Q: The target is the large ribosomal subunit protein uL16c from Barbarea verna: MLSPKRTRFRKQHRGRLKGISSRGNRICFGRYALQTLEPAWITSRQIEAGRRAMTRNVRRGGKIWVRIFPDKPVTVRPAETRMGSGKGSPEYWVAVVKPGKILYEMGGVPENIARKAISIAASKMPIKTQFIISE

The starting nanobody, numbered sequentially along its chain, is: QVQLVESGGGLVQAGGSLRLSCGASGTGFSVIVMGWYRQASGKQRELVASIFINGDAFYADSVKGRFTISRDNAKNTVYLQMNSLKPEDTAVYYCKAQVRTSRGLYDYWGQGTQVTVSS

Folding the sequences together gives this model.
Amino acid sequence: MLSPKRTRFRKQHRGRLKGISSRGNRICFGRYALQTLEPAWITSRQIEAGRRAMTRNVRRGGKIWVRIFPDKPVTVRPAETRMGSGKGSPEYWVAVVKPGKILYEMGGVPENIARKAISIAASKMPIKTQFIISE
Amino acid sequence: QVQLVESGGGLVQAGGSLRLSCGASGTGFSVIVMGWYRQASGKQRELVASIFINGDAFYADSVKGRFTISRDNAKNTVYLQMNSLKPEDTAVYYCKAQVRTSRGLYDYWGQGTQVTVSS
């Protein structure tokens, strides 16, 4: 497993464009989405696995939006083992999700293609999710 | 290795109350999210309530106002106070925990405890 470098998950300058919703529980870009039904921490590895699964299954003309970013660093040591003056080094990154959070969006493909691609991405998540269609 | 132990299930009359508890035992972990799920006969398992380490709680619509989830972080234990029980609440209730270890994040499930609400 390769951990992403901090610079690959840069805060907003390049990975955040106008139109990105701060709410995160509504479809904003595509017609189809994957929505969480449970709270959890989701690792950058899980997010990337879902993105790859969708990319592999989207056809020509399809577009994918990743609505979550693993911006929370997690240290490997419990707090009681940390030195009083130092912080633990982060070992991996997570996104904190609440029920209702949109993880991914997809557009530019027929529903059957989106449903298949999104179902495979759902299998990479540590929690129950659902497929939803834009109103 | 984390082990979840559930207790508090049983038979109760409609309108009654039960309190479920689930303790996480072991060393070298922090509990991030704990929650209760239930599975009625012939149905899929569904989230009932869950709570983050910081105390933020979430409830299924069917139990809001009747059930209360809480946690004791020092004991790594979660509680589900179930009031105004209905026959529709009859199910096997499972505890689930997401834990942080030195190797990453892992999910653990309890063995389940039966709750039966008679009319």

A: All structures and binding effects here are computed rather than measured, and may be mistaken.

Q: What happens when the nanobody's glycine 28 goes to lysine and aspartate 56 to glutamate?

A: The pair is computed to be favorable and becomes the working design. In CDR2, Asp56 only grazes the target's Lys98, whereas the longer Glu56 lies against it and forms a salt bridge. Position 28, in CDR1, has no stable contact either way. The salt bridge is the likelier cause, though neither mutation is tested alone.

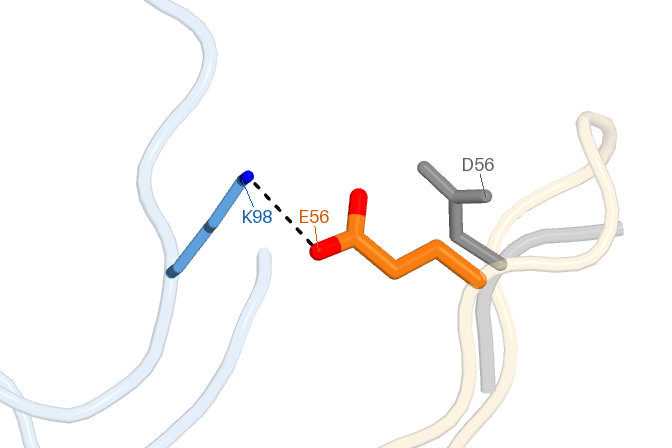
Aspartate 56 to glutamate beside target Lys98, with the old side chain gray, the new one orange and the target blue. The close-ups each come from a single predicted structure, whose polar contacts are dashed; only those that persist from model to model count as bonds in the text.

Q: What about glutamine 98 to glutamate in the nanobody's CDR3?

A: This is computed to be strongly unfavorable. Gln98 rests against the target's Trp41 and hydrogen-bonds to its backbone, while the candidate has no reliable predicted placement. Glutamate cannot donate a hydrogen bond as the amide can, which may explain the loss.

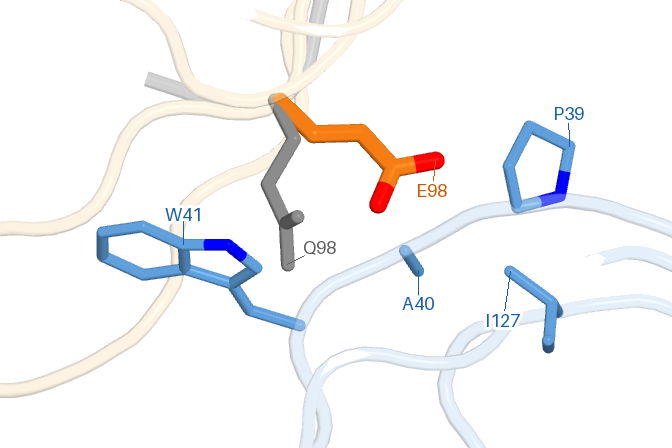
Glutamine 98 to glutamate, overlaid on the earlier pose, with target Pro39, Ala40, Trp41 and Ile127.

Q: And phenylalanine 52 to valine, in CDR2?

A: The computed effect is unfavorable. Phe52 covers the target's Pro39, Ala40 and Val96, but valine reaches only Pro39. The nanobody repositions, and its Lys96 gains a hydrogen bond to the backbone of target Pro126. Valine seems too small for this nonpolar patch.

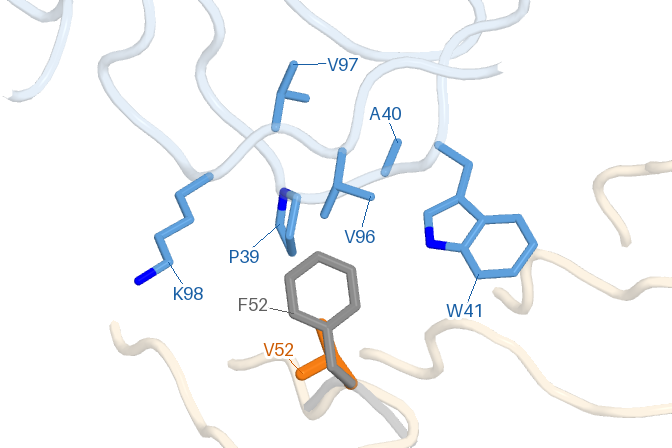
Phenylalanine 52 to valine, with target Pro39, Ala40, Trp41 and Val96 among the residues drawn.

Q: How does leucine 105 to methionine fare?

A: It too is computed to be unfavorable. Both side chains sit against the target's Trp41 and Tyr92 from CDR3, so the contacts do not explain the difference. Perhaps the more flexible methionine costs more to hold still.

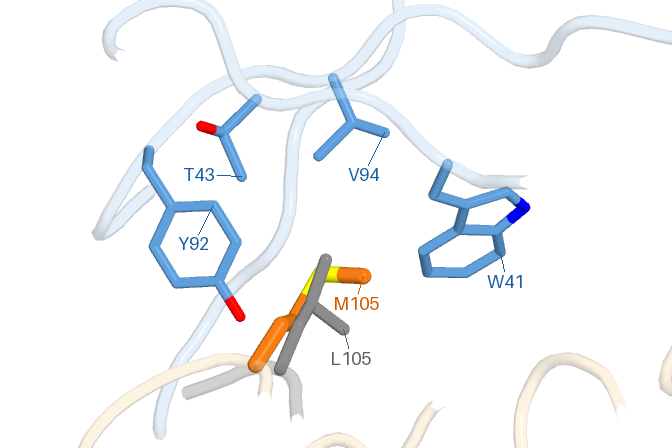
Leucine 105 to methionine, with target Trp41, Thr43, Tyr92 and Val94.

Q: Suppose serine 50 goes to aspartate and phenylalanine 52 to leucine?

A: Together they are computed to be highly unfavorable. Both original CDR2 residues touch the target's Pro39, and the candidate cannot be placed with confidence. A charge beside a nonpolar surface and the loss of the ring could each contribute.

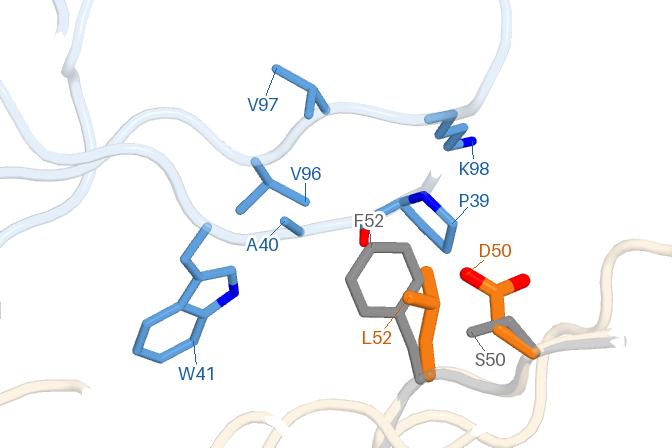
Serine 50 to aspartate and phenylalanine 52 to leucine, overlaid on the earlier pose, near target Pro39, Ala40 and Val96.

Q: What does glycine 104 to methionine do?

A: That candidate is computed to be unfavorable. Either residue only brushes the target's Tyr92, so the added side chain gains nothing visible. CDR3 may need glycine's backbone freedom here.

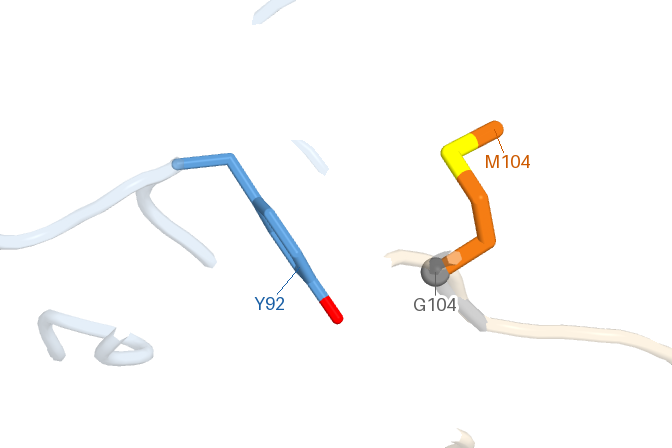
Glycine 104 to methionine beside target Tyr92.

Q: And isoleucine 32 to valine, in CDR1?

A: It is computed to be about neutral, so the working design keeps isoleucine. Both residues contact the target's Trp41. The nanobody's Thr101 and Gly104 gain backbone hydrogen bonds to target Tyr92, and its Ser102 meets target Val76, without a net predicted benefit.

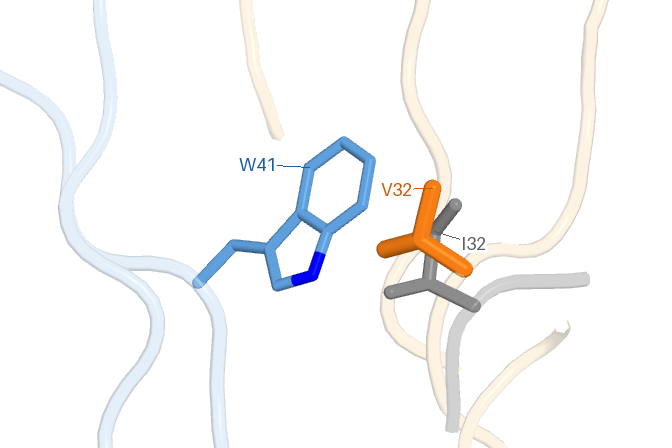
Isoleucine 32 to valine beside target Trp41.

Q: What about arginine 100 to proline, in CDR3?

A: This mutation is computed to be favorable and joins the working design. Arg100 contacts the target's Val74 and hydrogen-bonds to Thr75, whereas proline just skims Val76 and Tyr92. Elsewhere, the nanobody's Phe29 meets target Val76, and its Thr101 backbone bonds to Tyr92. Its Lys96 trades a salt bridge with target Glu38 for a hydrogen bond to the Pro126 backbone. Nanobody Gln98 and Leu105 lose their packing with Trp41 and Tyr92, respectively. With such mixed changes, the benefit may come from proline constraining the loop.

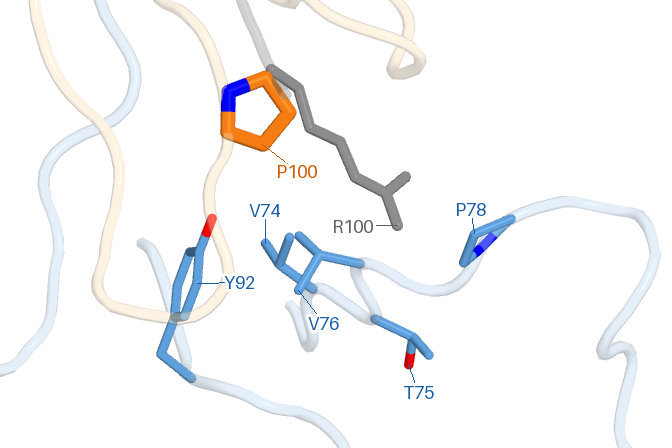
Arginine 100 to proline, with target Val74, Thr75, Val76, Pro78 and Tyr92.

Q: With Pro100 in place, what does isoleucine 32 to valine do?

A: Now it is computed to be favorable, and it is carried forward. Valine retains the contact with the target's Trp41, and the nanobody's Leu105 regains target Tyr92. The smaller side chain may suit the altered CDR3, so a neutral mutation can merit another test once its surroundings change.

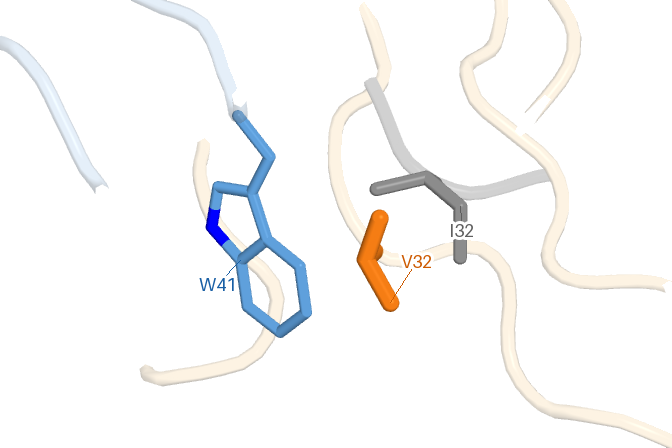
Isoleucine 32 to valine, shown with target Trp41.

Q: How about glutamate 56 to tyrosine with tyrosine 106 to tryptophan?

A: The combination is computed to be unfavorable. Tyr56 touches the target's Lys98 but cannot form the salt bridge, and CDR3 position 106 has no lasting contact before or after. The nanobody's Phe58 also loses target Lys98, and its Leu105 loses Tyr92. The missing charge is a plausible cause, but it is not isolated.

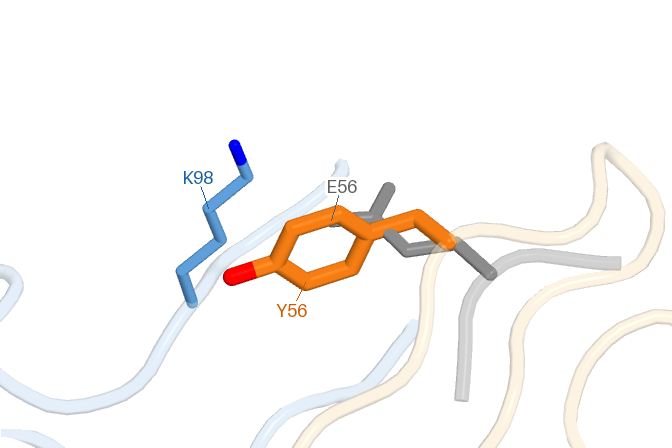
Glutamate 56 to tyrosine beside target Lys98.

Q: And phenylalanine 52 to alanine with isoleucine 53 to leucine?

A: These are computed to be very unfavorable. Alanine gives up the target's Pro39, Ala40 and Val96. Leu53 loses isoleucine's faint touch with target Trp41, and the nanobody's Val33 loses Trp41 as well. Position 53 may contribute, but every candidate lacking the Phe52 ring fares worse.

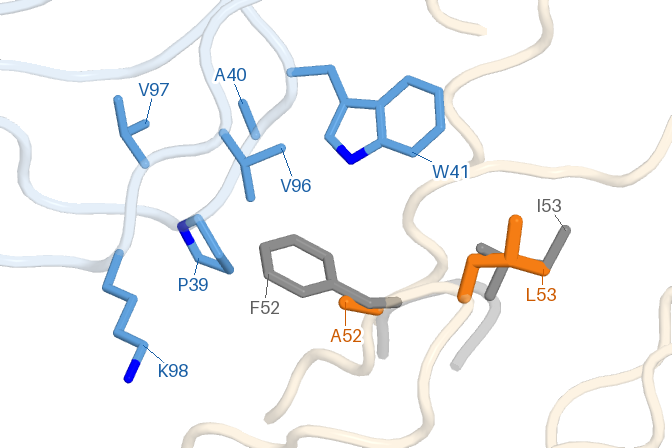
Phenylalanine 52 to alanine and isoleucine 53 to leucine, near target Pro39, Ala40, Trp41 and Val96.

Q: What comes of threonine 101 to aspartate?

A: The computed effect is roughly neutral, and threonine stays. This CDR3 position bonds to the target's Tyr92 through its backbone, which probably explains the tolerance, although the nanobody's Leu105 slips off Tyr92.

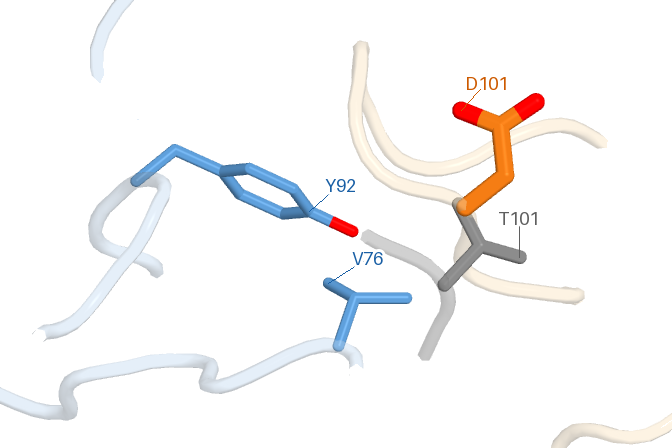
Threonine 101 to aspartate, with target Val76 and Tyr92.

Q: And serine 102 to arginine, next along the loop?

A: It is computed to make little difference and is not kept. Arginine turns a glancing contact with the target's Val76 into a fuller one, which apparently adds little.

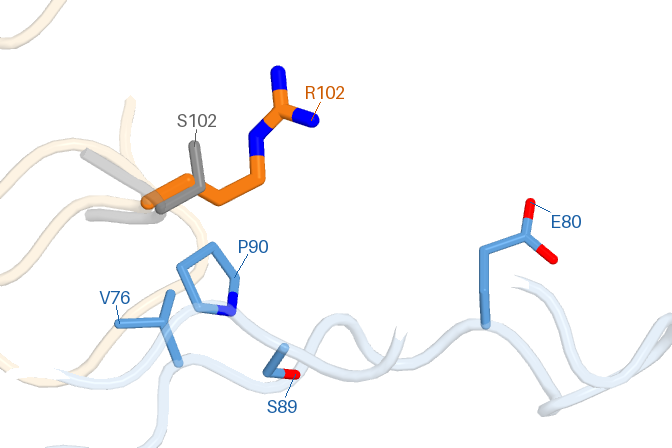
Serine 102 to arginine, with target Val76, Glu80, Ser89 and Pro90.

Q: What does glutamine 98 to glutamate do in the current working design?

A: Again it is computed to be strongly unfavorable. The packing and backbone hydrogen bond with the target's Trp41 both vanish, the nanobody moves, and its Lys96 loses the bond to target Pro126. Both results suggest that this site needs the neutral amide.

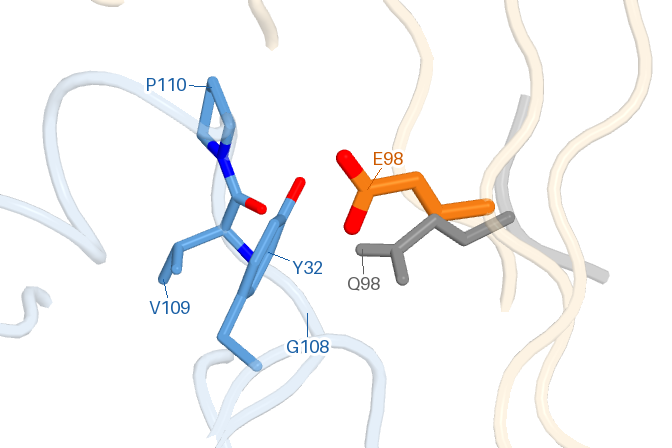
Glutamine 98 to glutamate, with the earlier nanobody overlaid on the new pose, and target Tyr32, Gly108, Val109 and Pro110.

Q: What about lysine 28 to histidine with phenylalanine 29 to arginine?

A: This CDR1 pair is computed to be about even with the working design and is set aside. His28 loses lysine's light contact with the target's Ala79 and Glu80. Phe29 lies against target Val76 and Arg77, while Arg29 keeps Val76 and hydrogen-bonds to the Arg77 backbone. The nanobody's Leu105 loses target Tyr92, so gains and losses may cancel.

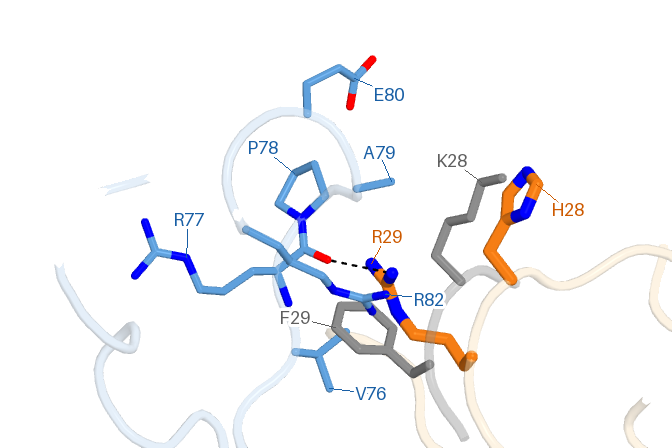
Lysine 28 to histidine and phenylalanine 29 to arginine, near target Val76, Arg77, Ala79 and Glu80.

Q: And lysine 28 to glycine with serine 102 to arginine?

A: No clear change is computed, so neither is adopted. Gly28 has no stable contact, and Arg102 again meets the target's Val76. The nanobody's Phe29 loses that valine, and its Phe52 loses target Ala40. Since Arg102 alone is also neutral, Lys28 probably contributes little.

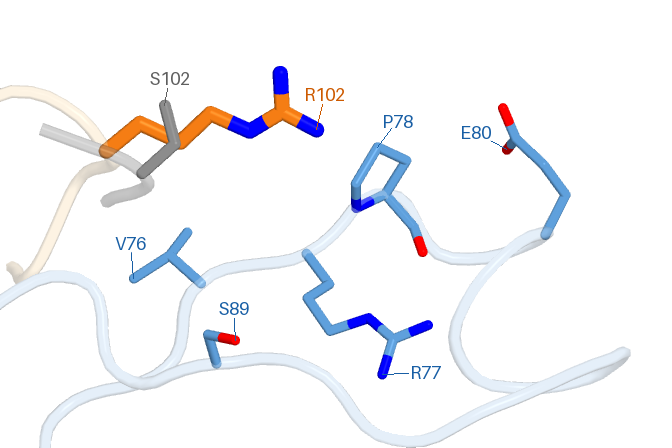
Serine 102 to arginine, with target Val76, Arg77, Pro78, Glu80 and Ser89.

Q: Which design comes out best overall?

A: The one carrying Lys28, Val32, Glu56 and Pro100. It is computed to be far more favorable than the start, with a confidently predicted interface: QVQLVESGGGLVQAGGSLRLSCGASGTKFSVVVMGWYRQASGKQRELVASIFINGEAFYADSVKGRFTISRDNAKNTVYLQMNSLKPEDTAVYYCKAQVPTSRGLYDYWGQGTQVTVSS

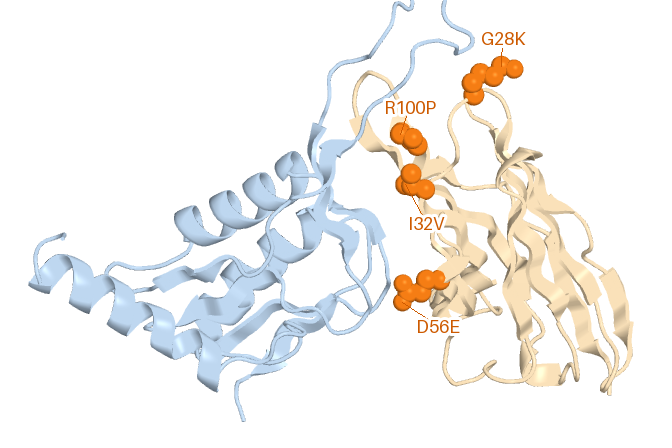
The final complex, with the target pale blue, the nanobody pale orange and the changed side chains as orange spheres.

Q: What does this target want from a binder?

A: The predictions favor nonpolar cover for the target's Pro39, Ala40, Trp41 and Val96, with an aromatic ring at nanobody position 52, valine at 32 and leucine at 105. They favor Gln98 bonding to the target's Trp41 backbone, and Glu56 pairing with the target's Lys98. In CDR3, they favor Pro100 and Gly104, with the loop's backbone bonding to target Tyr92.

Nanobody positions 28, 29, 101 and 102 appear tolerant. The predictions argue against glutamate at 98, smaller side chains at 52 and methionine at 104 or 105. Less certainly, because these come only from paired mutations, they disfavor aspartate at 50 and losing the negative charge at 56.